# Mutating a minibinder against an HPr family phosphocarrier protein

The target is an HPr family phosphocarrier protein from Eubacteriales.

Target sequence: MIKTQVDLRNHNIIGRERAALIASTASRFQSTLTLERDGIVLNLKSMIGLLSQTIPKDGQIWVVADGVDEKDATEAVMKVLQL

Starting binder sequence: GKEEEVIKKIFDKIAEKLDKLIRKFRKAASKKEDALKIAKYLYRLLRRFLHFVDRLRRKFGDSKEAKEYFDIYRRILKDDIDDIRRFFRKVKNQ

Predicted structure:
């Protein structure tokens, strides 16, 4: 399991194109991939999860990857989250 | 290829419909009855999209590249369906 801090203060609303890119990127990997903040868990492979959330500007946000390809999954998802 | 571009355009249209409905769901979330109505419609739409993707996969799935693209979006749609099911369970427990 890899847990990596991410800063999304400039990206607190996820639009359709970003949600599709994030979900399709995350779905290439076998690892579970979540965005976590203070016990709130968001599935990075789900467009409903991504489109239904507004990420607050404050607080620590983490990408959590758990699986056989967790290192590659983390790298790929971190890149698309910060576009 | 051209098959990938057609498939991408189809999924762009699916994503557009989902975005509109999810935004309506967010606006209705303060009223449980309205949120439940939109969630039921989303569930039906997602299942229809999953069946449509499965039909397209059989029709265009001879290419390894196209098959991988369909499998990615099939997983996205299945995860979305599971998220709606979790929402329904939470509503029943309230």
């Amino acid at each position: 399991m890899i847990k990596t801090q991410v800063d999304l203060r400039n990206h607190n609303i996820i639009g359709r194109e970003r949600a599709a890119l994030i979900a399709s990127t995350a779905s290439r990997f076998q690892s579970t991939l979540t965005l976590e903040r203070d016990g709130i868990v968001l599935n990075l492979k789900s467009m409903i999860g991504l489109l239904s959330q507004t990420i607050p500007k404050d607080g620590q946000i983490w990408v959590v990857a758990d699986g056989v390809d967790e290192k590659d999954a983390t790298e790929a998802v971190m890149k698309v989250l910060q576009l | 290829g051209k098959e990938e571009e057609v498939i991408k355009k189809i999924f762009d249209k699916i994503a557009e419909k989902l975005d509109k409905l999810i935004r309506k769901f967010r606006k209705a979330a303060s009223k449980k009855e309205d949120a439940l109505k939109i969630a039921k419609y989303l569930y039906r739409l997602l299942r229809r999209f999953l069946h449509f993707v499965d039909r397209l996969r059989r029709k265009f799935g001879d290419s390894k590249e196209a098959k991988e693209y369909f499998d990615i979006y099939r997983r996205i749609l299945k995860d979305d369906i599971d998220d709606i099911r979790r929402f329904f369970r939470k509503v029943k427990n309230q």

Every structure and binding outcome described here comes from prediction, and none from measurement.

Design 1. A15E/I72S: binding is predicted to deteriorate versus the parent sequence, here the starting binder. The mutations put a charge in the binder's helix 1 and replace a hydrophobic side chain in helix 3 with a small polar one. Neither sequence docks convincingly, so contacts cannot explain the difference. Both mutations are discarded.

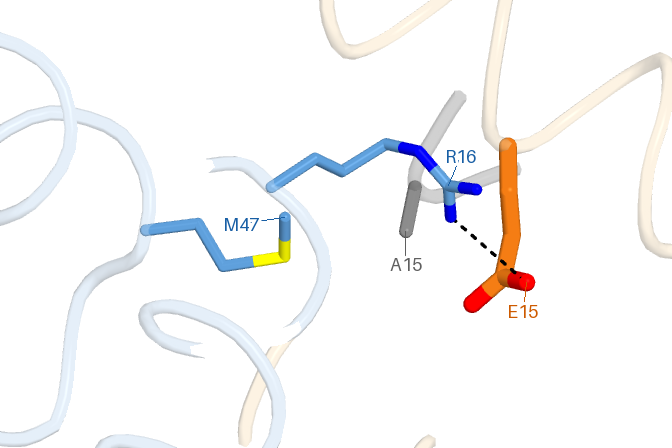
Binder mutation A15E near target R16 and M47, with the old side chain gray, the new one orange and target residues blue. Only one of the repeated predictions is pictured each time, with dashes for its possible hydrogen bonds; the text counts only contacts that most of the models share.

Design 2. For the binder in complex with the target, I76V/D80N is a predicted affinity-reducing change. Both positions lie in helix 3, where one loses a methylene group and the other a negative charge. Again there is no reliable complex to interpret, and the starting binder remains the parent sequence.

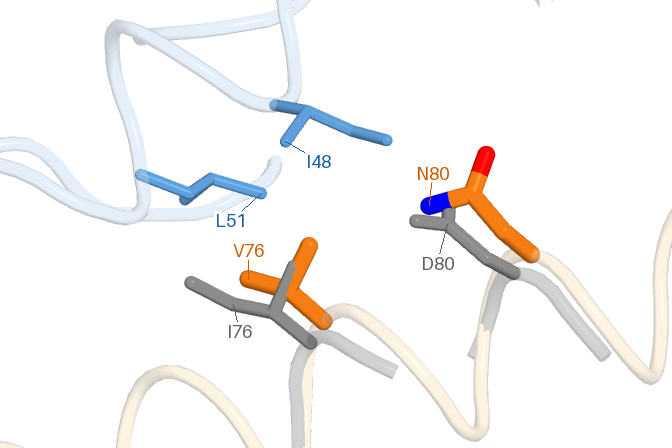
I76V/D80N near target I48 and L51, with the old binder laid onto the new pose.

Design 3. I22V/I76V is predicted to favor complex formation. A well-defined complex appears, in which binder V22, on helix 1, rests against target L51 and S52, while V76 meets target A23 and M47. The shorter hydrophobic side chains may let the helices settle closer to the target. I76V also occurs in design 2, so its effect may depend on its partner, and neither valine can be credited alone. This becomes the parent sequence.

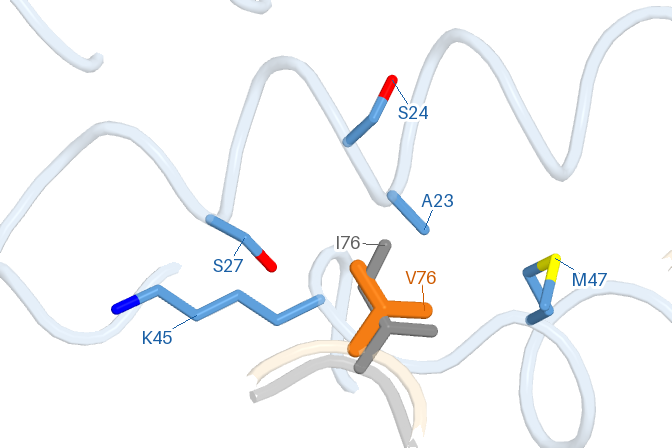
I76V with target A23, S24, S27, K45 and M47.

Design 4. Against the target, D19N/R75M is predicted to perform far worse than the parent sequence. Binder D19, on helix 1, forms a salt bridge with target R16 and touches L51, while binder R75, on helix 3, hydrogen-bonds to the backbone of target S27. Asparagine cannot form the salt bridge, nor methionine donate the hydrogen bond. The variant has no dependable binding mode and is dropped, with the responsible mutation unresolved.

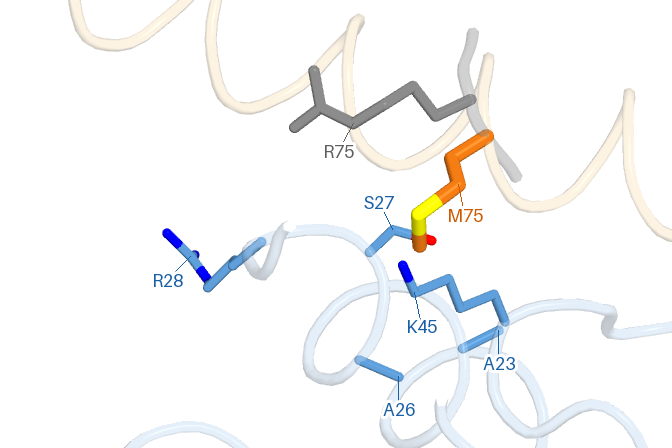
R75M near target S27, R28 and K45, with the variant laid onto the parent's pose.

Design 5. The Y69H/D83N mutations severely compromise predicted affinity for the target, leaving the binder's placement uncertain. In the parent's helix 3, Y69 only grazes target R28, whereas D83 hydrogen-bonds to target S46 and the backbone of G49. A neutral amide generally accepts hydrogen bonds more weakly than a carboxylate, which makes D83N a plausible but unproven cause. The parent sequence stays.

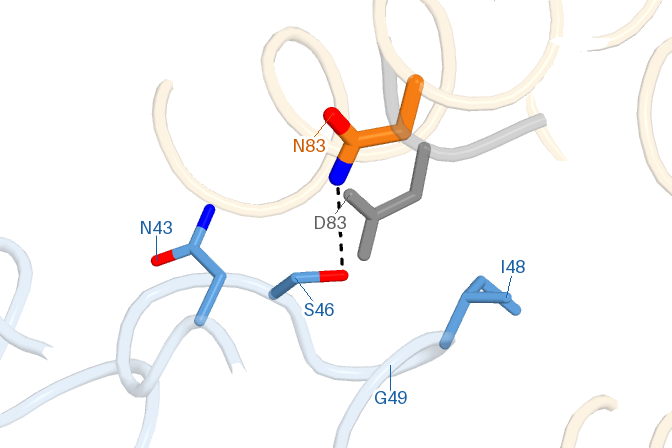
D83N with target N43, S46, I48 and G49.

Design 6. It would seem from the prediction that F11V/Y73T leaves affinity for the target much lower. Binder F11, on helix 1, lies against target M47, and binder Y73, on helix 3, against target S24. Both rings give way to short, β-branched side chains, which may fail to reach the target and are less favorable in helices. The docking becomes unreliable, and the pair is rejected.

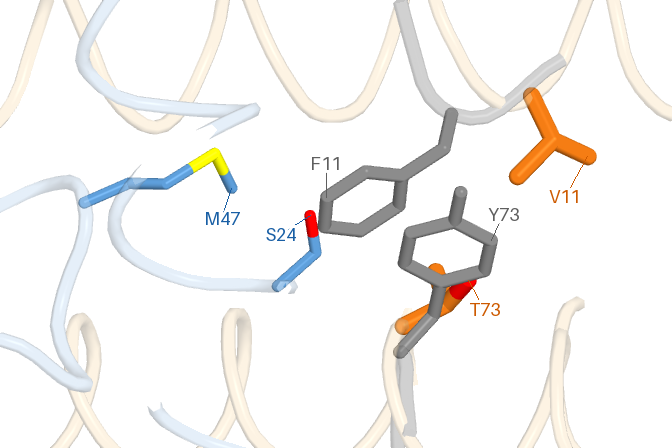
F11V/Y73T near target M47 and S24, with the variant laid onto the parent's pose.

Design 7. F11I/Y73H: predicted binding deteriorates sharply versus the parent sequence. Isoleucine keeps position 11 hydrophobic and histidine keeps a ring at 73, yet no convincing complex forms. The contacts with target M47 and S24 may depend on the size and shape of the original rings, although designs 6 and 7 cannot separate the two positions. Neither mutation is kept.

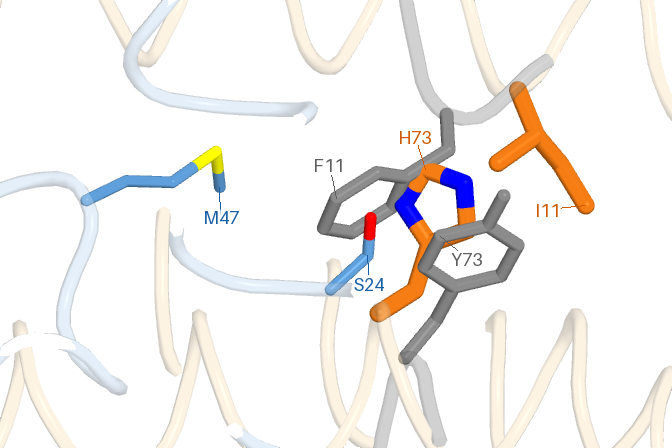
F11I/Y73H near target M47 and S24, with the variant laid onto the parent's pose.

Design 8. For the binder in complex with the target, D79S is a predicted affinity-enhancing change. Binder D79, on helix 3, hydrogen-bonds to target N43 and sits against K45 and S46. Serine gives up the hydrogen bond but keeps the other contacts. Elsewhere, binder A15 gains contact with target R16 and binder L46 with target I48. Binder L18 shifts from target I48 to M47, which binder V76 leaves. The smaller, neutral residue may let the whole interface seat better. D79S joins the parent sequence.

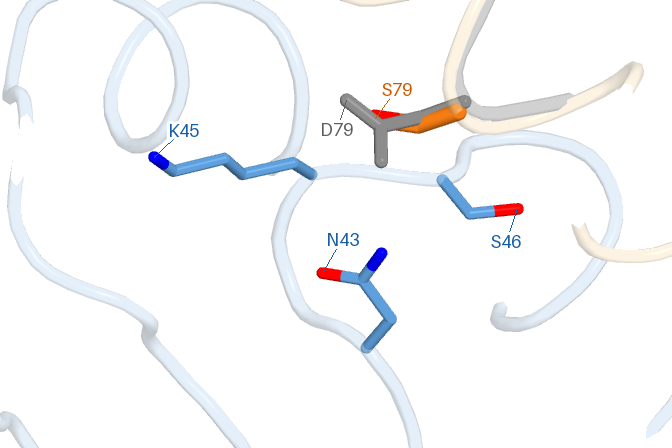
D79S with target N43, K45 and S46.

Design 9. L46F/Y73W is predicted to strongly disfavor complex formation. Binder L46, on helix 2, contacts target I48, and binder Y73 still leans on target S24. Both replacements are bulkier and may crowd these sites, and the model no longer settles on a complex. Smaller and larger residues at 73 have now fared poorly, though always beside another mutation. The parent sequence is retained.

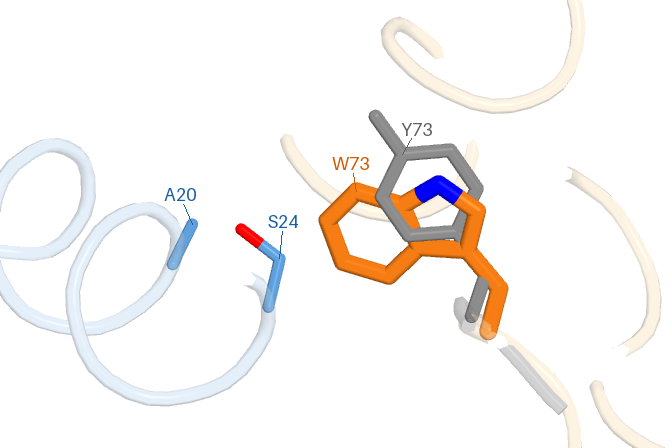
Y73W with target A20 and S24.

Design 10. Against the target, E16D/R75W performs far worse than the parent sequence in the prediction. Binder E16, on helix 1, brushes target R16, and aspartate keeps its charge with less reach. Binder R75 lies along target S27 and hydrogen-bonds to its backbone, in a space that a rigid indole may fit poorly. No reliable complex remains to distinguish these effects, and both mutations are set aside.

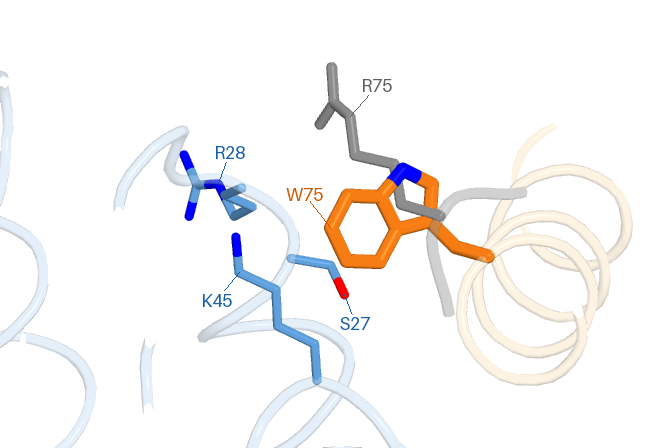
R75W with target S27, R28 and K45.

Design 11. The R75T/F87R mutations boost predicted affinity for the target. Binder T75 stays against target S27 without arginine's hydrogen bond, so that bond is dispensable here and cannot by itself explain designs 4 and 10. Farther along helix 3, F87 has no consistent target contact, whereas R87 lightly touches target I48, G49, S52 and Q53. Binder D83 gains packing against target S46, and binder R26 loses a hydrogen bond to target T54. The gain could come from a compact residue at 75, a polar one at 87, or both. The pair enters the parent sequence.

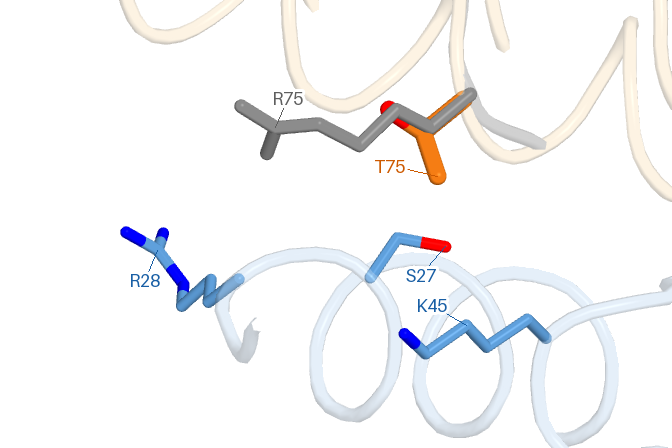
R75T with target S27, R28 and K45.

Design 12. It would seem that V22M/R26S leaves predicted affinity far lower. In the parent's helix 1, V22 nestles among target I48, L51 and S52, while R26 touches target S52 and hydrogen-bonds to the backbone of L51. Methionine may overfill the first site, and serine is probably too short for the second. The complex loses definition, and the parent sequence stands.

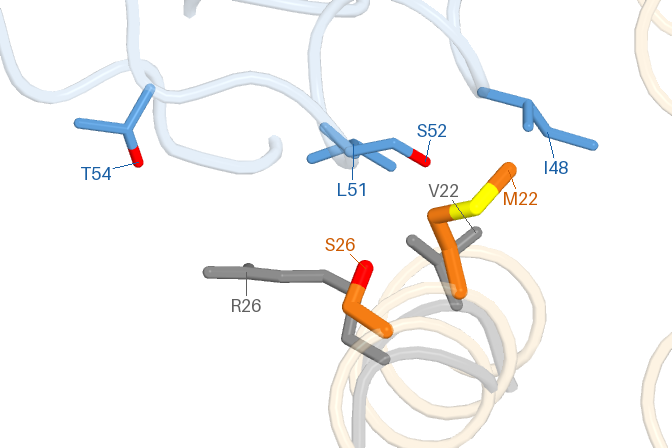
V22M/R26S near target I48, L51, S52 and T54, with the variant laid onto the parent's pose.

Design 13. I72L: binding is predicted to deteriorate greatly versus the parent sequence. Binder I72 packs against target S24 and R28, and with leucine the binder has no secure placement. Because the two residues are isomers and nothing else changes, the result suggests that shape matters here beyond hydrophobicity. Design 1, with serine at this position, is compatible with that reading. Isoleucine is kept.

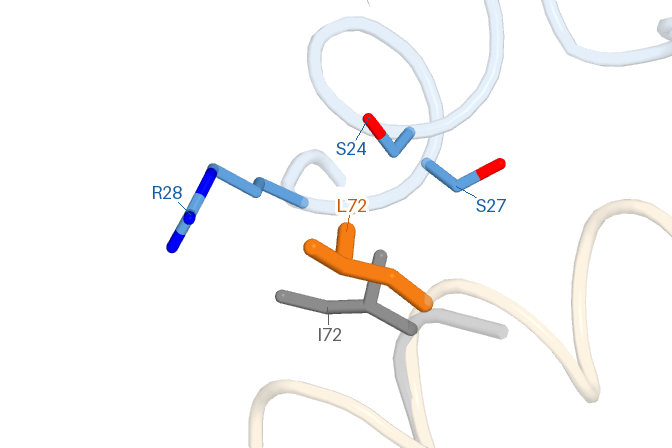
I72L near target S24, S27 and R28, with the variant laid onto the parent's pose.

Design 14. For the binder in complex with the target, L42Y/V76Q is predicted to be a strongly affinity-reducing change. Binder L42, on helix 2, makes only marginal contact with target I48, while binder V76 sits on target A23. Glutamine brings a longer, polar side chain to that nonpolar spot, and tyrosine may disturb the binder's own packing. Either could account for the uncertain docking, and neither is carried forward.

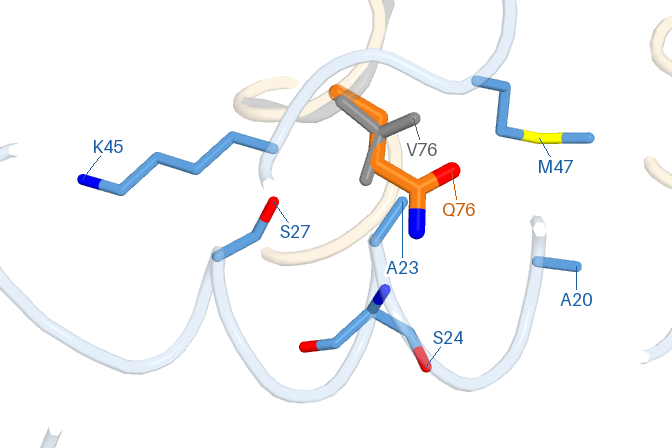
V76Q with target A23, S24, S27 and M47.

Design 15. A15I/D80P is expected to heavily disfavor complex formation, and it yields no credible complex. Binder A15 fits against target R16 and M47, where isoleucine may be too large. Binder D80 packs along target S46, M47 and I48, hydrogen-bonding to S46 and to the backbone of the other two. Its carboxylate suits the exposed amide groups at the start of a target helix. Proline cannot make those bonds and tends to kink a helix. Designs 1 and 2 also replace these residues unfavorably, though none of the three isolates them. The parent sequence is unchanged.

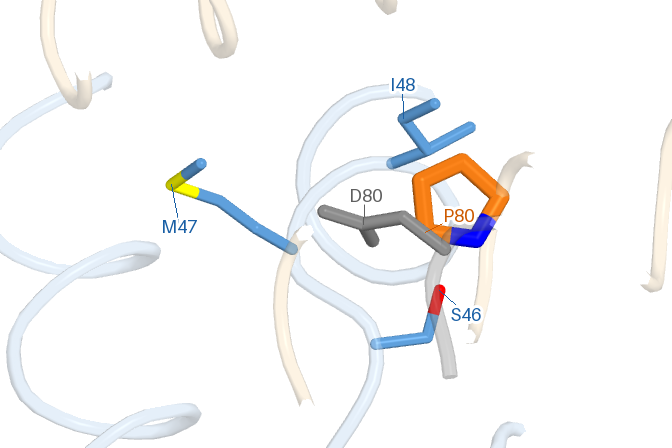
D80P near target S46, M47 and I48, with the variant laid onto the parent's pose.

Design 16. Against the target, D83E/R87Y is computed to perform far worse than the parent sequence. Binder D83 touches and hydrogen-bonds to target S46, and glutamate's extra methylene may misplace the carboxylate. Tyrosine removes the positive charge at 87, where the binder skims target I48, G49, S52 and Q53. Together with design 5, this hints that position 83 needs both aspartate's charge and its length. The variant docks unreliably and is discarded.

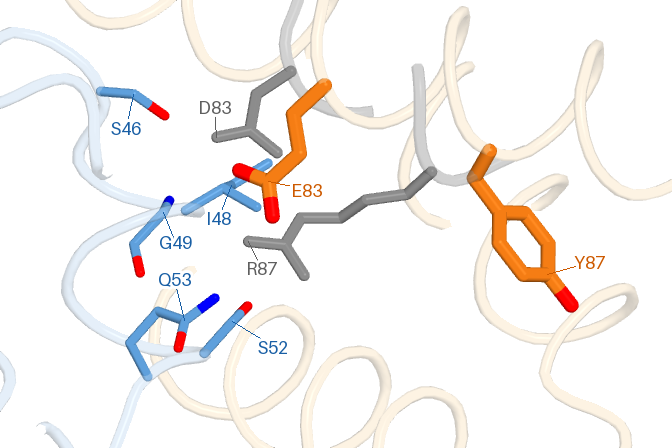
D83E/R87Y near target S46, I48, G49, S52 and Q53, with the variant laid onto the parent's pose.

Design 17. The F11Y/Y69L mutations boost affinity for the target in the model. Binder Y11 preserves the ring's contact with target M47, adds contacts with A20 and S24, and hydrogen-bonds to the backbone of A20. Binder L69, like the tyrosine before it, only skirts target R28. Binder L18 regains target I48, binder I72 gains target S27, and binder L46 loses target I48. The new hydroxyl is an attractive explanation, although F11Y is not tested alone. Both mutations are kept.

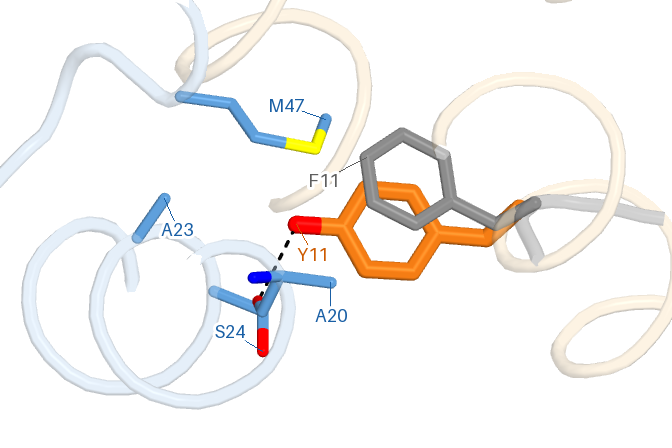
F11Y with target A20, A23, S24 and M47.

Design 17 is the best overall, with a confidently modelled interface and far better predicted binding than the starting binder. It carries F11Y/I22V/Y69L/R75T/V76I in reverse at the last position, that is I76V, together with D79S/F87R.

Final binder sequence: GKEEEVIKKIYDKIAEKLDKLVRKFRKAASKKEDALKIAKYLYRLLRRFLHFVDRLRRKFGDSKEAKELFDIYRTVLKSDIDDIRRRFRKVKNQ

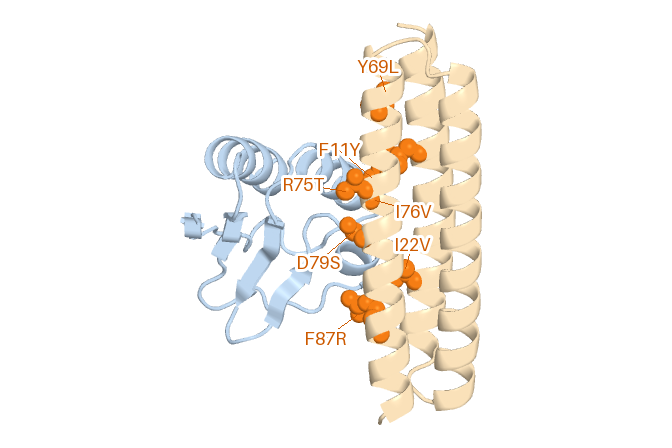
The final complex, with the target pale blue, the binder pale orange and side chains that differ from the start as orange spheres.

The predictions favor a binder whose helices 1 and 3 cover the target's nonpolar patch around A23, M47, I48 and L51. On helix 1, they favor tyrosine at 11 to reach target M47 and the A20 backbone, a small residue at 15, leucine at 18 against target I48, and a compact valine at 22. Acidic residues at 16 and 19 lie beside target R16. On helix 3, they favor isoleucine at 72 against target S24, S27 and R28, followed by the short side chains T75, V76 and S79. Binder D80 and D83 supply the polar anchor, hydrogen-bonding to target S46 and the backbone of M47, I48 and G49.

The predictions argue against added bulk at binder positions 15, 22 and 76, loss of the ring at 11, and replacement of Y73, D80 or D83, even with similar residues. Most of this evidence comes from paired mutations. The clearest lessons, from single mutations, are to prefer serine to aspartate at 79 and to avoid leucine at 72.